Mutating an antibody Fv against a bacterial helix-turn-helix domain protein

Target, a bacterial helix-turn-helix domain protein: MKAARLETSPRLQRVLDYLSDGREHSTLDIVVGASVCAVNSCIAELRANGYHITCRREGDVWLYRLVARAEAA

Starting antibody Fv, numbered sequentially along each chain: VH: EVQLVESGGGLVKPGGSLRLSCAASGFTFSYVLMHWVRQAPGKGLEWVSSIDFIGGGQYYADSVKGRFTISRDNSGNSLFLQMNSLRVEDTAVYYCARDADSGDEDYPGDSLLNWGQGTLVTVSS VL: QSVLTQTPSASGTPGQRVTISCSGSRSLFGTNYIYWFQQFPGAAPQLLIYRSTNRPSGVPARFSGSKSDTSASLAISGLRSEDEAHYYCAATDRFSKEDVFGGGTKVTVL

The two are predicted to dock like this:
Amino acid sequence: MKAARLETSPRLQRVLDYLSDGREHSTLDIVVGASVCAVNSCIAELRANGYHITCRREGDVWLYRLVARAEAA
Amino acid sequence: EVQLVESGGGLVKPGGSLRLSCAASGFTFSYVLMHWVRQAPGKGLEWVSSIDFIGGGQYYADSVKGRFTISRDNSGNSLFLQMNSLRVEDTAVYYCARDADSGDEDYPGDSLLNWGQGTLVTVSS
Amino acid sequence: QSVLTQTPSASGTPGQRVTISCSGSRSLFGTNYIYWFQQFPGAAPQLLIYRSTNRPSGVPARFSGSKSDTSASLAISGLRSEDEAHYYCAATDRFSKEDVFGGGTKVTVL
Repeated sequence: MKAARLETSPRLQRVLDYLSDGREHSTLDIVVGASVCAVNSCIAELRANGYHITCRREGDVWLYRLVARAEAA
Repeated sequence: EVQLVESGGGLVKPGGSLRLSCAASGFTFSYVLMHWVRQAPGKGLEWVSSIDFIGGGQYYADSVKGRFTISRDNSGNSLFLQMNSLRVEDTAVYYCARDADSGDEDYPGDSLLNWGQGTLVTVSS
Repeated sequence: QSVLTQTPSASGTPGQRVTISCSGSRSLFGTNYIYWFQQFPGAAPQLLIYRSTNRPSGVPARFSGSKSDTSASLAISGLRSEDEAHYYCAATDRFSKEDVFGGGTKVTVL
């Protein structure tokens, strides 16, 4: 799947902004907080735009987190 | 070691302005969610403001919206709080704090949330 | 703005178990994490519990956290005189991204 470019995609920008606190958010949190329908698609496209987003399962809930890797000075 | 050092506090009259600074070291500042938290003398902790590390958002407590502006300079490892239209009730020690959950891909199980020592802001006529 | 309510004080003798509660709305607690901070007189707060139940390295095992749908608890087992401090819970509203602290609980060691 060819990812949309972040700079021209309002939906990807909304998801990125919502995840920019670096905290874990469920699929439903992202649907509500970023006003998007296809969370899995948005996550895949953000990863293709170079963002590191982890995913883990807690019970029946999937949790996503934007992870900023440390860069040494 | 992680260090956060606040500065810029002082005495100011109601209606005045101050700009607080927080110098950060010992971690990759540009990938950490940052906070300002205040504590009035003899009172509890009150969250003031937060700023995302990618620049996606700035968030404010209702008591300071429209008067305070949080900002950061990632190349200079610095966090700022511009405080305008100060009121007597803004009198507090202001702490700079890094978020407990942001930063490294692994959760920070080996580190405590780091807070600075605080800087005192006194608003009095 | 969201509110977290803490009991204002708790006390115990050395060796006892003390439990501090923190309560709030279902929307604030739901899937949100609760954080606990310890503050000694004259000092900045320090993180004690993150993600509701986890201890950072260096925090003694006698501190433990738990959470339900509308409340969270911090337990101190084997209370020691050095545990006398103020304890604050904190949470973040997932949608507004606004943080909130509880009013604090002063723990006194008798």

All structures and binding effects described here were computed, and none were measured.

Trial 1. Between the starting design and its heavy E105F variant, neither was predicted to be the better binder. In CDR-H3, the glutamate had hydrogen-bonded to target H52 and formed a salt bridge with target R69. Phenylalanine could do neither and lay against target R65 and V67 instead, perhaps making up in nonpolar contact what it lost in polar bonds. The starting design remained the running best.

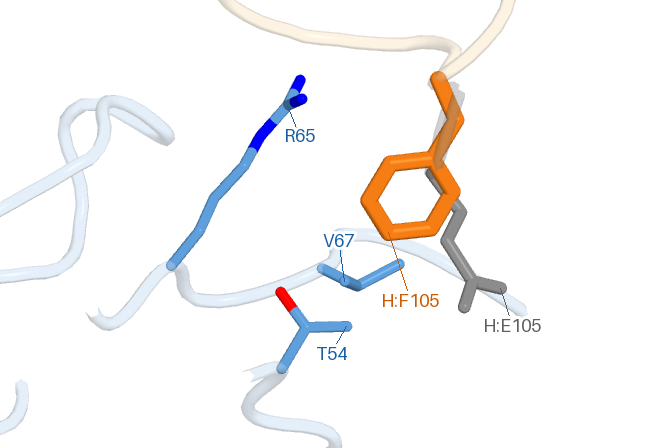
Heavy E105F near target T54, R65 and V67, with the old binder laid onto the new pose; old side chains are gray, new ones orange and target residues blue. These views use one predicted model apiece and draw its polar contacts as dashes; the text follows the consensus of the predictions, so the two can differ.

Trial 2. For heavy F53W and I54T with light T31H and K97L, predicted affinity declined from the running best. Heavy F53 and I54 in CDR-H2 had shared a nonpolar contact with target L66, light T31 had grazed target D29, and light K97 had paired with target D21. The variant could not be placed reliably on the target, so the harmful change was unclear. All four were dropped.

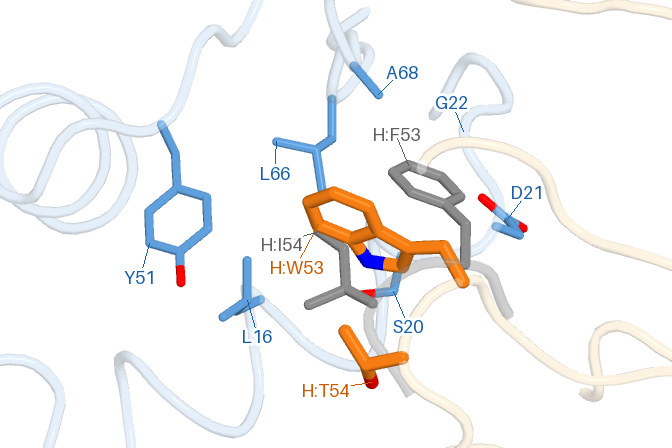
Heavy F53W and I54T laid onto the earlier design's pose, near target L16, G22, L66 and A68.

Trial 3. Introducing heavy T28I, G56R and Y107F left predicted affinity about the same. Heavy R56 reached from CDR-H2 to target L16 and formed a salt bridge with target D17. Heavy F107, however, lost the tyrosine's contacts with target E24 and R65, and salt bridges from light R51 and D99 disappeared. Heavy position 28 made no lasting contact either way. Gains and losses may have cancelled, and nothing was kept.

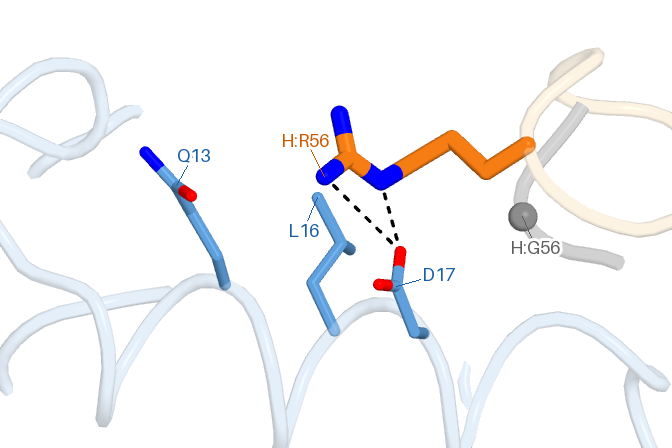
Heavy G56R beside target Q13, L16 and D17.

Trial 4. Light K97L alone was predicted to weaken binding. This CDR-L3 lysine had lain against target Y18 and D21, hydrogen-bonding to the backbone of the first and pairing with the charge of the second. Leucine offers neither a hydrogen-bond donor nor a charge, which probably explains the decline, although the variant's pose was too uncertain to inspect. This mutation could by itself have accounted for trial 2. Lysine stayed.

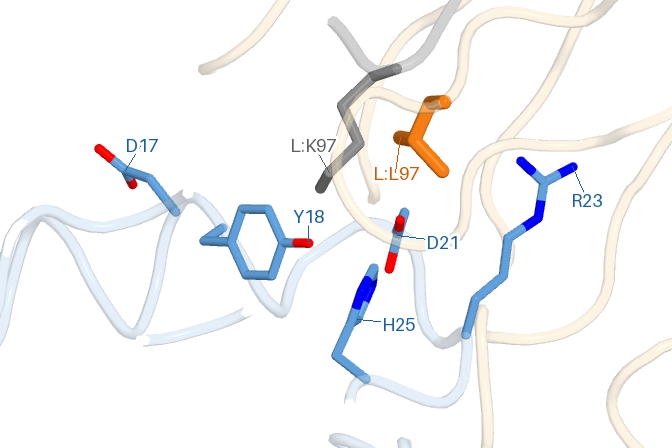
Light K97L laid onto the earlier design's pose, near target Y18, D21 and R23.

Trial 5. Between the running best and a variant with heavy P108G, heavy S111G and light D99E, the variant was predicted to be by far the better binder. Light E99 preserved the salt bridge to target R23, which heavy L33 now touched too. The new CDR-H3 glycines made almost no contact themselves, but may have let the loop settle more comfortably. These modest contact changes did not explain so large a gain. All three mutations entered the running best.

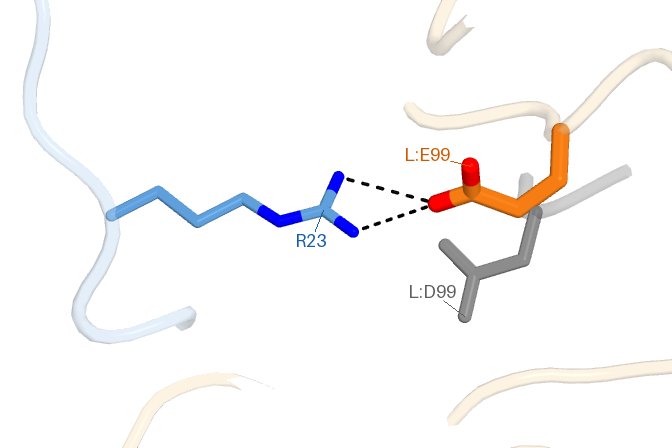
Light D99E beside target R23.

Trial 6. With heavy Y59G, S102G and D110V plus light F95L, predicted affinity fell far below the running best. Heavy S102 had made a backbone-to-backbone hydrogen bond with target A68, heavy D110 had rested against target R23, and light F95 had touched target V32. Heavy Y59 had no stable contact. Glycine can still make backbone bonds, but adds flexibility that may have unsettled the loops. No dependable pose emerged to test that idea, and the set was discarded.

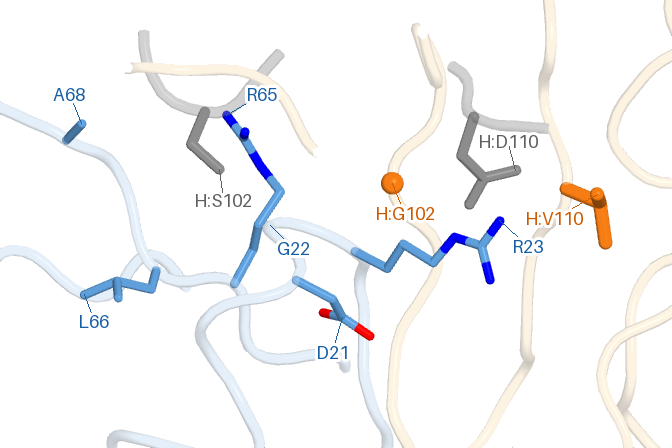
Heavy S102G and D110V laid onto the earlier design's pose, near target R23, R65 and A68.

Trial 7. Introducing heavy D52N, heavy G57R and light L28F sharply lowered predicted affinity. Of the original residues, only heavy D52 had a regular target contact, with S20. The variant's placement was uncertain, and the old contacts did not explain the loss. A residue that never touches the target can still shape a loop, so none of the three could be cleared or blamed. None was kept.

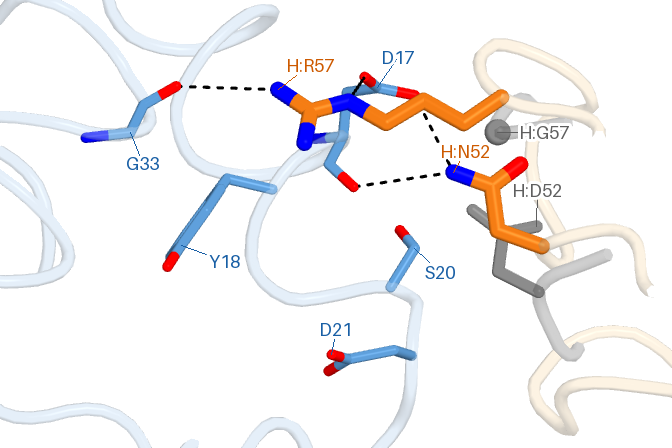
Heavy D52N and G57R near target D17, S20 and D21.

Trial 8. Heavy G55L and G57R with light T92Y and E99Y were predicted to strengthen binding. Two CDR-H2 glycines gave way to side chains that reached a target helix: heavy L55 lay against L16 and D17, and heavy R57 formed a salt bridge with D17. In CDR-L3, light Y92 hydrogen-bonded to target D21 while resting against target R23, and light Y99 replaced a salt bridge to R23 with a hydrogen bond. That arginine also gained a salt bridge from heavy D110 and a hydrogen bond from light Y35. Tyrosines plausibly suited it because their rings can flank its flat charged group while their hydroxyls make hydrogen bonds. The four mutations joined the running best, with the credit undivided.

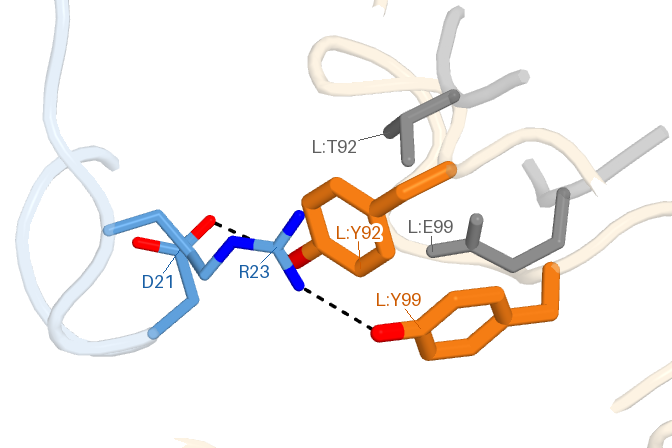
Light T92Y and E99Y beside target D21 and R23.

Trial 9. Between the running best and its light Y35H variant, the running best was the better predicted binder. The CDR-L1 tyrosine had hydrogen-bonded to target R23, whereas histidine made no lasting contact, probably because it was too short. The backbone of heavy G109 picked up a bond to R23, but heavy F53 lost touch with target G22 and A68. Tyrosine was retained.

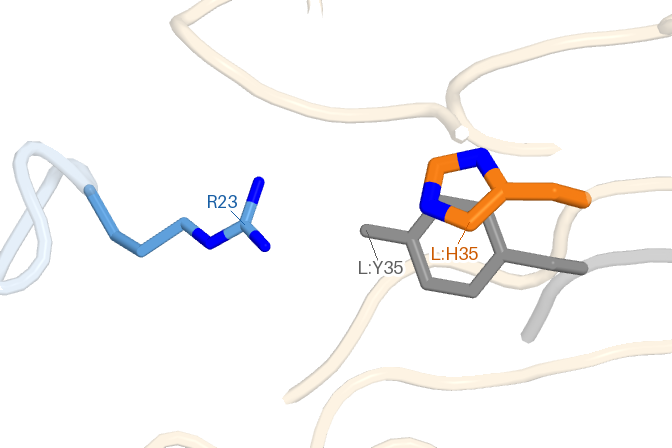
Light Y35H beside target R23.

Trial 10. For light Y92E, predicted affinity declined steeply from the running best. Glutamate formed a salt bridge with target R23, but gave up the tyrosine's packing against that residue and its hydrogen bond to target D21. It also brought a negative charge near D21, which may have repelled it. The lesson was to judge a new salt bridge against what it replaces and what lies next door. The mutation was rejected.

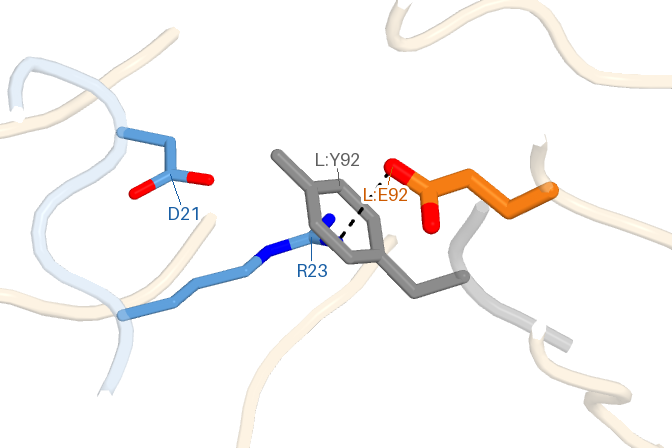
Light Y92E beside target D21 and R23.

Trial 11. Introducing heavy Y31F, R57H and S102D with light K97N greatly lowered predicted affinity. Heavy Y31 and S102 had contacted target A68, while heavy R57 and light K97 had formed salt bridges with target D17 and D21, respectively. Removing two positive charges and adding a negative one probably suited that acidic stretch poorly, in keeping with trial 4. Without a trustworthy pose this remained an inference, and the running best stood.

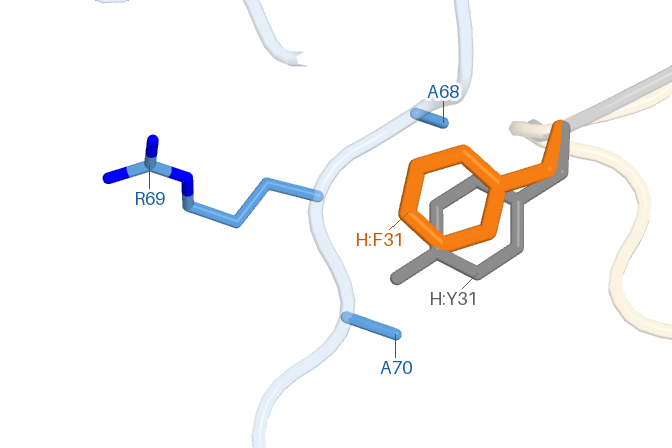
Heavy Y31F laid onto the earlier design's pose, near target A68, R69 and A70.

Trial 12. Heavy F53S, Y59N and D110E with light F95L were predicted to leave binding essentially unchanged. Heavy S53 only brushed target A68, heavy N59 lost a marginal contact with target D17, and heavy E110 no longer held target R23. Light L95 kept target D29 and V32 but lost Y18 and G33. Even light K97's salt bridge lapsed, suggesting that the lysine's value went beyond that bond. New contacts from heavy L33 and D99 to target R23, and from heavy I54 to target A68, may have compensated. The set was not adopted.

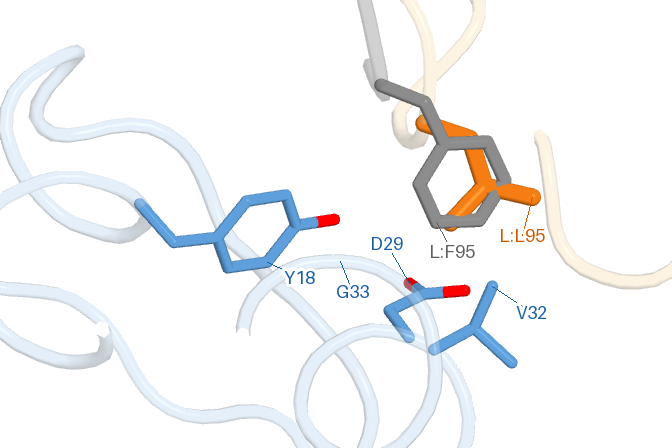
Light F95L among target Y18, D29, V32 and G33.

Trial 13. Between the running best and its heavy D52N variant, the variant was predicted to bind better. Asparagine kept the contact with target S20 and added a hydrogen bond to target D17. The swap preserves size, removes a negative charge near an acidic patch and supplies a hydrogen-bond donor, which probably explains the gain. D52N was carried forward. Both it and heavy G57R had been in the rejected set of trial 7, so that loss may have reflected light L28F or the different surrounding sequence.

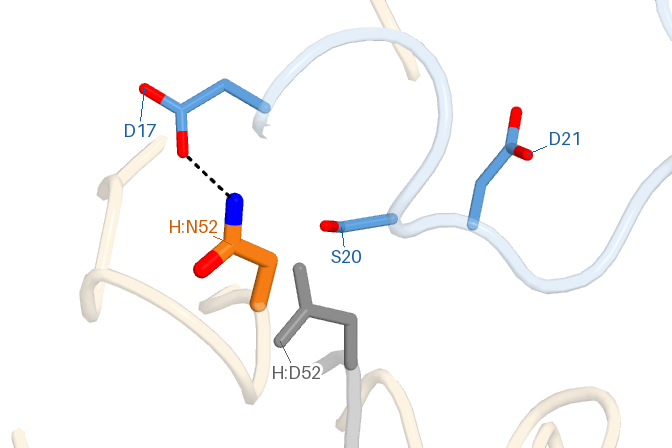
Heavy D52N beside target D17, S20 and D21.

Trial 14. For heavy Y31V, predicted affinity showed no real departure from the running best. The CDR-H1 tyrosine had stretched along target A68, R69 and A70 and hydrogen-bonded to the backbone of A70. Valine touched only A68, so the extra contacts with the target's tail apparently contributed little. The running best kept its tyrosine.

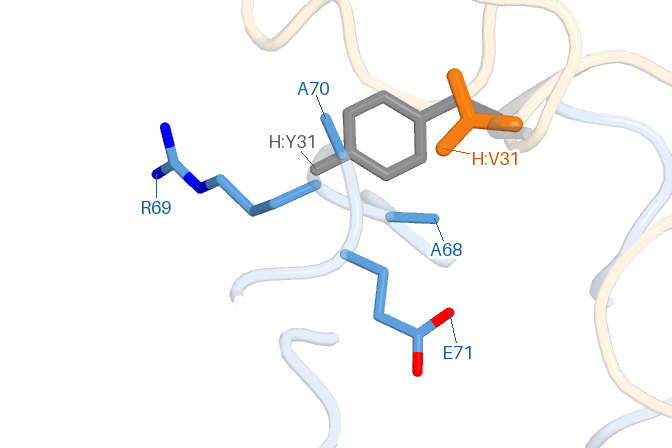
Heavy Y31V beside target A68, R69 and A70.

Trial 15. Introducing heavy L33A, E105P and D110V kept predicted affinity roughly level. Heavy A33 lost target D21, and heavy V110 lost the salt bridge to target R23. Heavy P105 gave up target H52 and merely skimmed target T54 and R65. Heavy N52 and L55 gained contacts with target S20, possibly offsetting this. Together with trials 1 and 12, the result suggested that heavy positions 105 and 110 were tolerant. Nothing was carried forward.

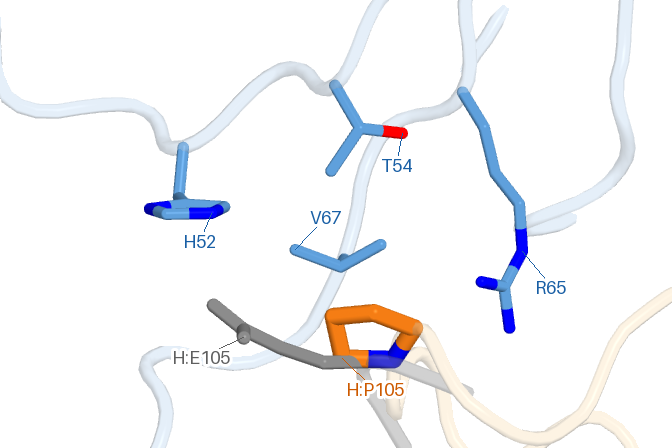
Heavy E105P near target H52, T54, R65 and V67.

Trial 16. Heavy D104Q and E105D with light Y92L were predicted to weaken binding severely. Heavy Q104 preserved a backbone hydrogen bond to target R65, and heavy D105 traded target H52 for a backbone bond to R65 and a salt bridge with R69. Light L92 still touched target R23 but lost target D21. Given trial 10 and the tolerance at heavy 105, losing the tyrosine was the likeliest cause, though it was not isolated here. All three were dropped.

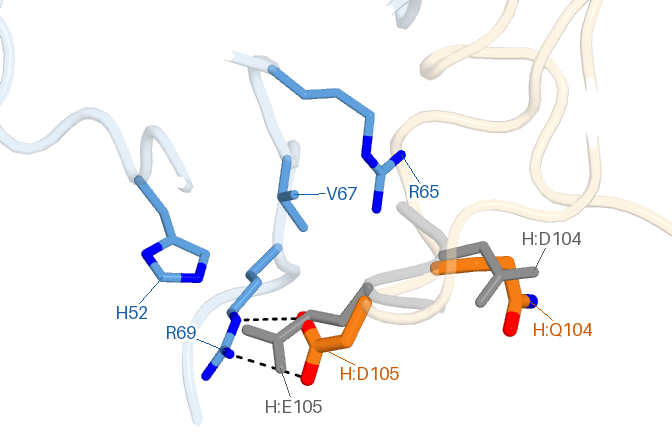
Heavy E105D and D104Q near target H52, R65 and R69.

Trial 17. Between the running best and a variant with heavy L55S, G103A and Y107K plus light K97R, the running best was the stronger predicted binder. Heavy S55 hydrogen-bonded to target D17 and S20 but lost the leucine's contacts with target Q13 and L16. Heavy K107 lost target R23, E24 and R65, while heavy A103 stayed marginal. Light R97 kept the salt bridge to target D21, but heavy S102's backbone bond to target A68 disappeared. The added hydrogen bonds apparently did not repay these losses, and the set was rejected.

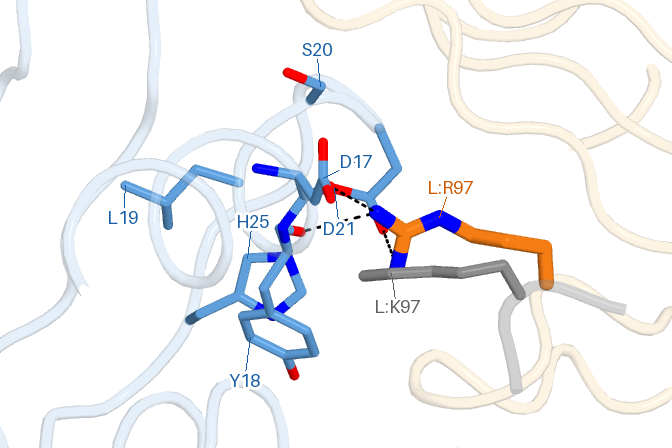
Light K97R beside target D17, Y18 and D21.

The overall best design came from trial 13. It carried heavy D52N, G55L, G57R, P108G and S111G with light T92Y and D99Y, had a confidently modelled interface, and was predicted to bind far better than the starting design.

Final sequence: VH: EVQLVESGGGLVKPGGSLRLSCAASGFTFSYVLMHWVRQAPGKGLEWVSSINFILGRQYYADSVKGRFTISRDNSGNSLFLQMNSLRVEDTAVYYCARDADSGDEDYGGDGLLNWGQGTLVTVSS VL: QSVLTQTPSASGTPGQRVTISCSGSRSLFGTNYIYWFQQFPGAAPQLLIYRSTNRPSGVPARFSGSKSDTSASLAISGLRSEDEAHYYCAAYDRFSKEYVFGGGTKVTVL

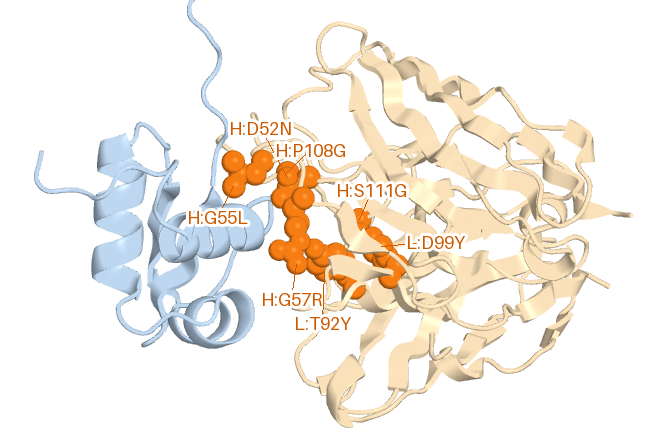
The whole final complex, with the target pale blue, the binder pale orange and side chains that differ from the start as orange spheres.

The predictions favored a binder built around target D17, Y18, D21 and R23. Single mutations gave the clearest evidence: tyrosine at light 92 to span target D21 and R23, tyrosine at light 35 to reach R23, lysine at light 97 for target Y18 and D21, and neutral asparagine at heavy 52 to hydrogen-bond to target D17.

Evidence from grouped mutations supported leucine at heavy 55 and arginine at heavy 57 against the target helix bearing L16 and D17, tyrosine at light 99 beside target R23, and glycines at heavy 108 and 111. CDR-H3 also made backbone hydrogen bonds to target R65 and A68. Heavy positions 31 and 105 accepted quite different side chains, as did heavy 33, 53 and 110 and light 95 within combinations.

The predictions argued against acidic residues at heavy 52 or light 92, an uncharged residue at light 97, and shorter replacements for the tyrosines at light 35 and 92. Overall, they favored hydrogen-bond donors and positive charge facing target D17 and D21, with tyrosines surrounding target R23.